User: The target is an AraC effector-binding domain-containing protein.
Target sequence: MFTKCEIKDKPAQPIMSIRMRTAVQELPNVLGKAFGDVAMAIGQQGQQPGGPPFVAYYNMDMQDLDIEVGFPVAKKLQAKGDVKPGEIPAGKVATTVYTGPYGDGMKEAYEALSKLVEEKGLAPTGVVYEIYFNSPMDTPPEKLQTQIVFPLKG
Starting nanobody, numbered sequentially: QVQLVESGGGLVQAGGSLRLSCAASGSFVSVLFMGWYRQAPGKQRELVAVIPGFVYPGYADSVEGRSTISSDNAKNTVYLQLSSLKPEDTAVYYCNALLTNEDNPRDWYNYWGQGTQVTVSS

Predicted structure:
Amino acid sequence: MFTKCEIKDKPAQPIMSIRMRTAVQELPNVLGKAFGDVAMAIGQQGQQPGGPPFVAYYNMDMQDLDIEVGFPVAKKLQAKGDVKPGEIPAGKVATTVYTGPYGDGMKEAYEALSKLVEEKGLAPTGVVYEIYFNSPMDTPPEKLQTQIVFPLKG
Amino acid sequence: QVQLVESGGGLVQAGGSLRLSCAASGSFVSVLFMGWYRQAPGKQRELVAVIPGFVYPGYADSVEGRSTISSDNAKNTVYLQLSSLKPEDTAVYYCNALLTNEDNPRDWYNYWGQGTQVTVSS
Repeated sequence: MFTKCEIKDKPAQPIMSIRMRTAVQELPNVLGKAFGDVAMAIGQQGQQPGGPPFVAYYNMDMQDLDIEVGFPVAKKLQAKGDVKPGEIPAGKVATTVYTGPYGDGMKEAYEALSKLVEEKGLAPTGVVYEIYFNSPMDTPPEKLQTQIVFPLKG
Repeated sequence: QVQLVESGGGLVQAGGSLRLSCAASGSFVSVLFMGWYRQAPGKQRELVAVIPGFVYPGYADSVEGRSTISSDNAKNTVYLQLSSLKPEDTAVYYCNALLTNEDNPRDWYNYWGQGTQVTVSS
């Protein structure tokens, strides 16, 4: 299930992240390490994550996903190896909060967002963010909450 | 309100061991991040160890091989085991956690404990 899809304005958000390529089947393996590496890079600079972890999807080729994995931070930090400072751009977004297991139920939320964007005559940038409000390590799949965000063009 | 309470600090001779605890209490449903930091007098706060909610722990180079971070989910407690302690490990040790609200996981907060003193004598 997912909340009513909304159009909102969001401020710019500084982040620390790793940009990588992966097949969708490898996501569970690579995301764990990437989030750990990002958390280490933030902590090594005397800082801590400023909010929930996220994955940005820059394409939808399931055999060669272009993703960015990270945490928001309160201020711009320095690069540490593969972990680089960046920003989620300010702007208009279409968004919903999905509750449930990762996978099939999320597709309906994605479709609802796409429909809202089309109905409003707006254009997505092609980037999608997933923001994870709880951890699968301590949360049953049916209670997982993920915010899905479609940035919109101007 | 969530509180983080550190314990397990104290005076120990070089080469000794301590087990620090960070107990989380209050209304929360998920741990997105937990980390141990330390601050010696006149120095900046520095990372010791992290355990993000999805993943393997990470350790600062200064304590790698001499520390283990672990959790007890039933007690909402994260532990930092320090061994082969050195005088340069003397510091106040703080835990930090990013936690989600019990009633609305869309609400999240970052919390710090009050700190526990570790003093390593030569």

Expert: All structures and binding effects here are computed, not measured.

User: The first mutant combines p.Ser30Gly and p.Leu32Gly in CDR1. Ser30 hydrogen-bonds to target Ser135 and Asp138, while Leu32 rests on target Pro52, Pro53, Phe133 and Asn134. What happens?

Expert: Predicted binding is sharply reduced, and the nanobody cannot be placed reliably. Removing both side chains probably costs an anchor and loosens the loop, though neither swap is isolated.

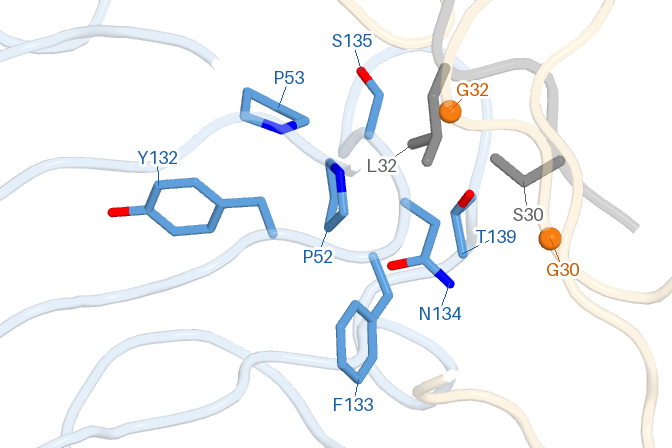
The p.Ser30Gly and p.Leu32Gly swaps near target Pro52, Phe133 and Asn134, with old side chains gray, new ones orange and target residues blue. The close-ups each come from a single predicted structure, whose polar contacts are dashed; some don't hold up in repeat predictions, and the text doesn't count them.

User: What about p.Ser30Asp alone, replacing that hydrogen-bonding serine?

Expert: It scores below the starting design. Asp30 only grazes target Phe133 and Asn134, and both hydrogen bonds disappear, as does one from binder Val31. Repulsion from target Asp138 is a likely cause.

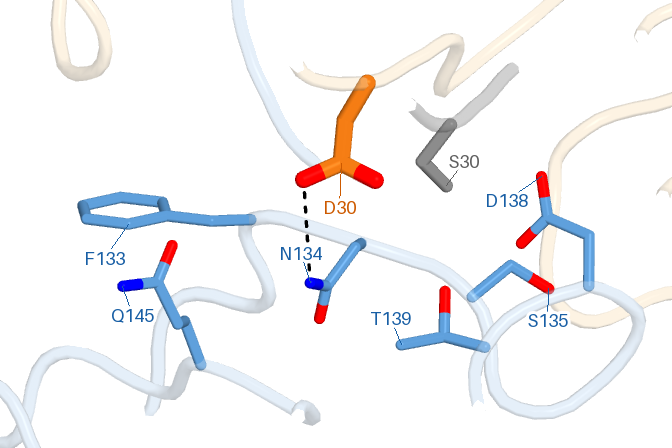
The p.Ser30Asp swap with target Asn134, Ser135 and Asp138.

User: Take p.Gly58Lys with p.Arg106Glu. Gly58 in CDR2 brushes target Met40, and Arg106 in CDR3 lies against target Val97 and Phe133.

Expert: Predicted binding is improved, making this the running best. Lys58 reaches the target helix at Gly36, Asp37 and Met40, forming a salt bridge with Asp37, while Glu106 keeps the arginine's contacts. The new charge pair plausibly helps, but the two swaps share the credit.

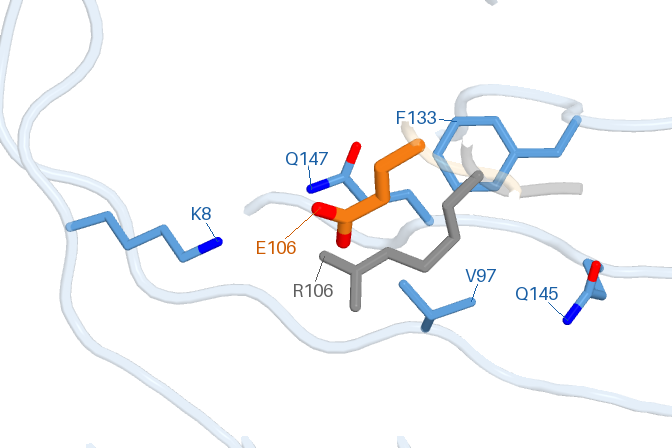
The p.Arg106Glu swap with target Lys8, Val97 and Phe133.

User: On that background, how does p.Thr100Leu fare? Thr100 in CDR3 hydrogen-bonds to the backbone of target Phe133.

Expert: It is expected to be a weaker binder. Leucine has no hydroxyl and finds no lasting contact, and binder Ser30 and Val31 lose their bonds to target Asp138. Its bulk may disturb the neighboring loop.

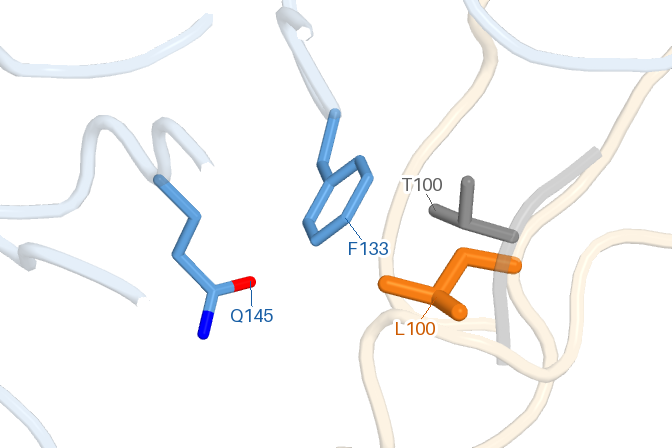
The p.Thr100Leu swap with target Phe133 and Gln145.

User: Suppose p.Thr100Gly removes that hydroxyl instead, alongside p.Glu106Val, where the glutamate touches target Val97 and Phe133.

Expert: Predicted binding is essentially unchanged. Gly100 skims target Phe133, and Val106 still leans on it. Unless valine compensates, the threonine's bond is dispensable, which suggests that leucine's size was the trouble.

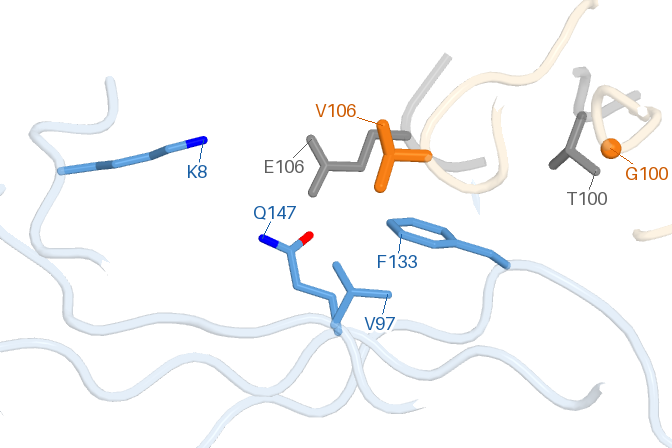
The p.Thr100Gly and p.Glu106Val swaps with target Val97 and Phe133.

User: How about p.Leu32Trp? In the running best, Leu32 contacts target Pro52, Phe133 and Asn134.

Expert: The two designs score about level. Trp32 keeps those partners, adds target Phe35, Pro53, Tyr132 and Ser135, and hydrogen-bonds to Tyr132's backbone. However, binder Ser30 and Val31 let go of target Asp138. The patch seems to accommodate a large ring, with gains and losses perhaps cancelling.

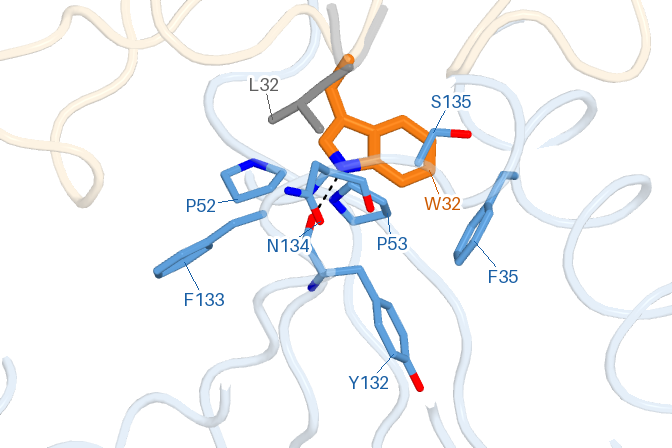
The p.Leu32Trp swap with target Phe35, Pro52, Tyr132 and Phe133.

User: Consider p.Val31Glu with p.Gly53Arg. Val31's backbone bonds to target Asp138, and Gly53 in CDR2 lightly touches target Ser135 and Met137.

Expert: Predicted binding stays much the same. Arg53 forms a salt bridge with target Asp138 and a backbone bond to Ser135, but Glu31 has no stable partner and binder Ser30 loses Asp138. The acidic residue may simply be trading one set of partners for another.

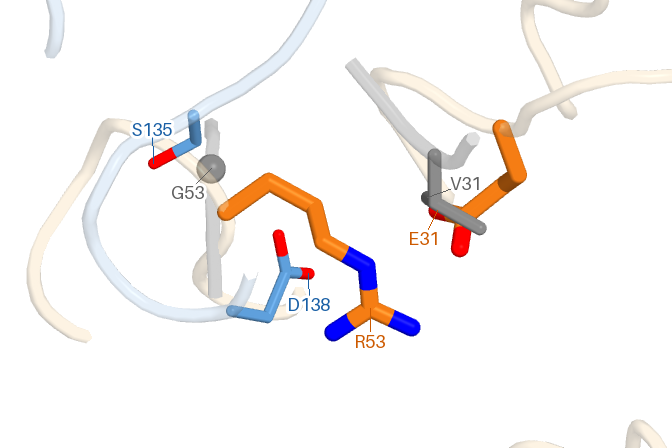
The p.Val31Glu and p.Gly53Arg swaps with target Ser135 and Asp138.

User: And p.Phe54Asn with p.Trp108Tyr? Phe54 just reaches target Asp138. Trp108 in CDR3 covers target Gly51 and Pro52 and bonds to Gly50's backbone.

Expert: This mutant scores neither clearly above nor below the running best. Asn54 hydrogen-bonds to target Asp138, which binder Ser30 and Val31 again release. Tyr108 loses the Gly50 bond but still covers target Gly51 and Pro52, so a smaller aromatic ring may suffice on that loop.

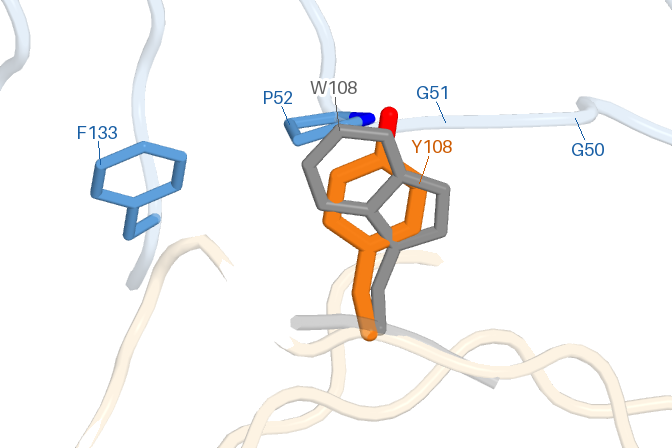
The p.Trp108Tyr swap with target Gly50, Gly51 and Pro52.

User: What do p.Phe54Met and p.Tyr56Leu do? Phe54 has that faint contact with target Asp138, and Tyr56 sits against target Gly32.

Expert: They leave predicted binding about unchanged. Met54 makes no consistent contact, and Leu56 still meets target Gly32. Neither ring appears essential here.

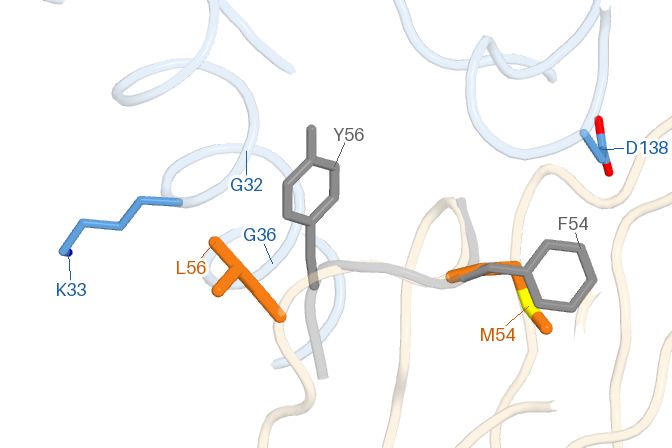
The p.Phe54Met and p.Tyr56Leu swaps with target Gly32 and Asp138.

User: Then there is p.Val55Asp in CDR2, where the valine lies against target Met137.

Expert: This is expected to be a much stronger binder, and it becomes the running best. Asp55 touches the same methionine, so the contacts do not explain the gain. Aspartate might favor a better-fitting turn in the loop, but that is conjecture.

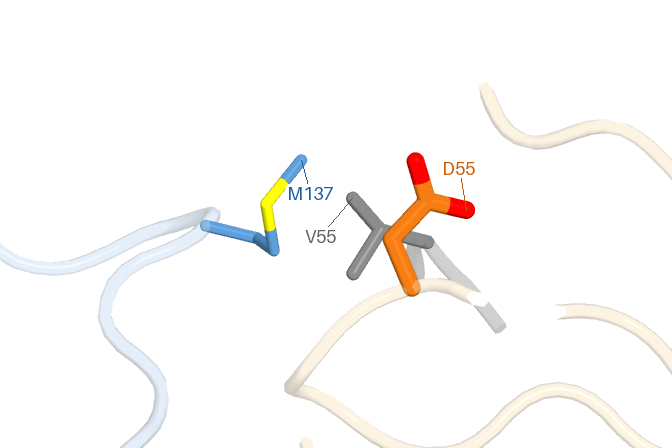
The p.Val55Asp swap with target Met137.

User: With Asp55 in place, what of p.Val31Lys and p.Glu106Thr? Val31 bonds to target Asp138 through its backbone, and Glu106 touches target Phe133.

Expert: Predicted binding hardly moves. Lys31 keeps the backbone bond and adds a salt bridge to target Asp138, while Thr106 stays on Phe133. An exposed charge pair may gain little because it competes with water.

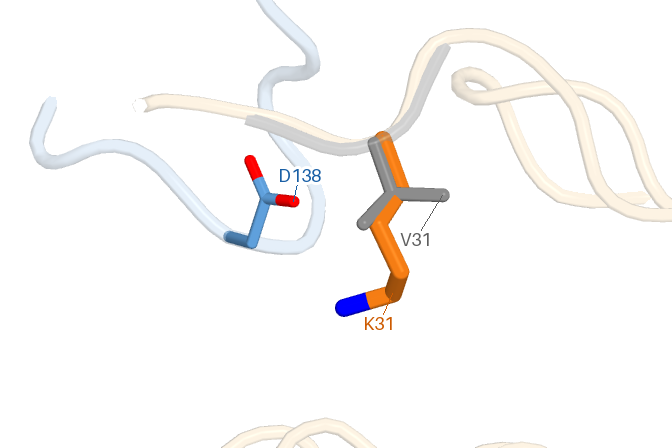
The p.Val31Lys swap with target Asp138.

User: What about p.Gly53Pro? In the running best, this glycine's backbone hydrogen-bonds to target Ser135.

Expert: It scores above that design and takes over as the running best. The proline gives up the bond but nestles against target Phe35, Pro53 and Phe71. Farther off, binder framework residues Gln44 and Leu47 gain hydrogen bonds to the target helix's backbone. The ring probably fills a hydrophobic recess and may also stiffen CDR2.

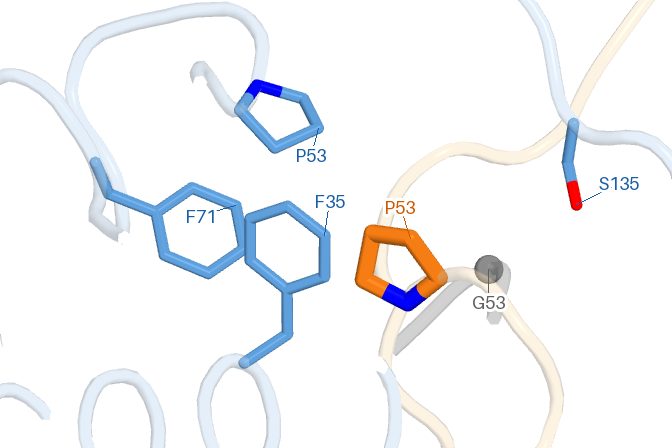
The p.Gly53Pro swap with target Phe35, Pro53, Phe71 and Ser135.

User: Beside the new proline, Phe54 now contacts target Leu31, Phe35 and Pro136. How does p.Phe54Arg compare?

Expert: Predicted binding is effectively unchanged. Arg54 lies along target Gly32, Phe35 and Pro136, its hydrocarbon stem presumably standing in for the ring. Together with the asparagine and methionine mutants, this suggests a permissive position.

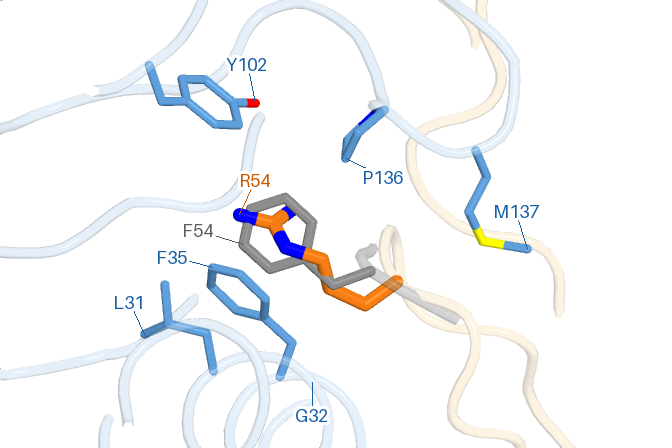
The p.Phe54Arg swap with target Gly32, Phe35 and Pro136.

User: And the same exchange in CDR1, p.Phe33Arg? Phe33 rests on target Ala39 and Pro49.

Expert: That mutant scores far below the running best. Arg33 finds no settled contact, and binder Ser30 loses its hold on target Asn134, Ser135 and Asp138. A charged group probably suits this nonpolar spot poorly, and the effect seems to spread along the loop.

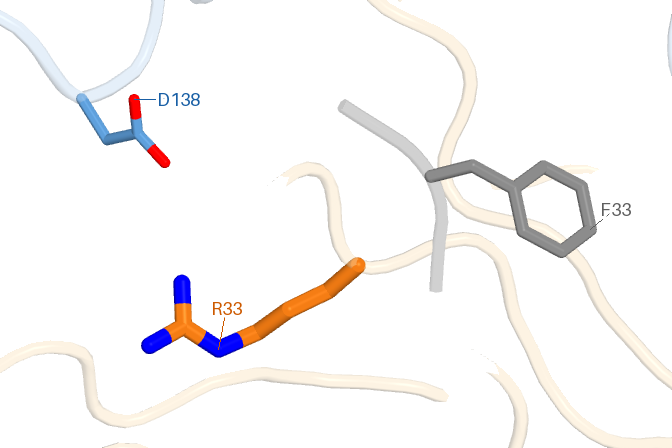
The p.Phe33Arg swap with target Asp138, the old binder overlaid on the new pose.

User: How about p.Leu98Pro in CDR3, where the leucine presses on target Gly51?

Expert: A much weaker binder is expected. Pro98 does not keep hold of the target, and binder Tyr37 loses its packing against target Gly43. Proline is shorter and lacks a backbone NH, so it may both leave a gap and distort the base of CDR3.

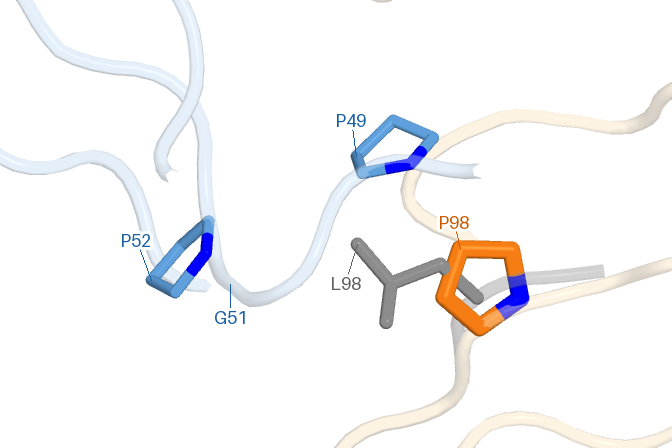
The p.Leu98Pro swap with target Pro49, Gly51 and Pro52.

User: Which design is best overall, and what does this target want?

Expert: The best carries p.Gly53Pro, p.Val55Asp, p.Gly58Lys and p.Arg106Glu. It scores far above the start, with a confidently predicted interface.
Final sequence: QVQLVESGGGLVQAGGSLRLSCAASGSFVSVLFMGWYRQAPGKQRELVAVIPPFDYPKYADSVEGRSTISSDNAKNTVYLQLSSLKPEDTAVYYCNALLTNEDNPEDWYNYWGQGTQVTVSS

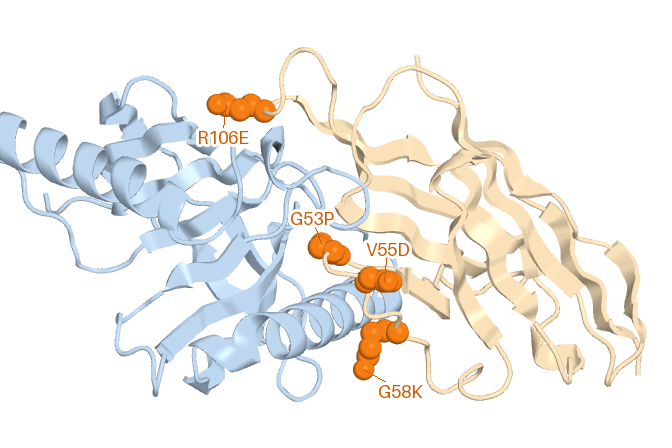
The final complex, target pale blue and binder pale orange, with side chains that differ from the start as orange spheres.

The predictions favor nonpolar cover for the target's glycine- and proline-rich loop, supplied by binder Leu32, Phe33, Leu98 and Trp108. Tryptophan is tolerated at binder position 32, and tyrosine appears acceptable at 108. Binder Ser30 offers a small, neutral hydrogen-bonding group to target Ser135 and Asp138, while framework Tyr37 and Leu47 hold the helix around target Gly43.

In CDR2, they favor proline at 53 against target Phe35 and Phe71, and aspartate at 55, for reasons that remain unclear. Lys58, facing target Asp37, is favored in combination with Glu106. Binder positions 31, 54 and 106 appear to accept varied side chains, and mutants adding salt bridges to target Asp138 bring no predicted gain.

The changes to avoid in the binder are aspartate at 30, glycines at both 30 and 32, arginine at 33, proline at 98 and leucine at 100.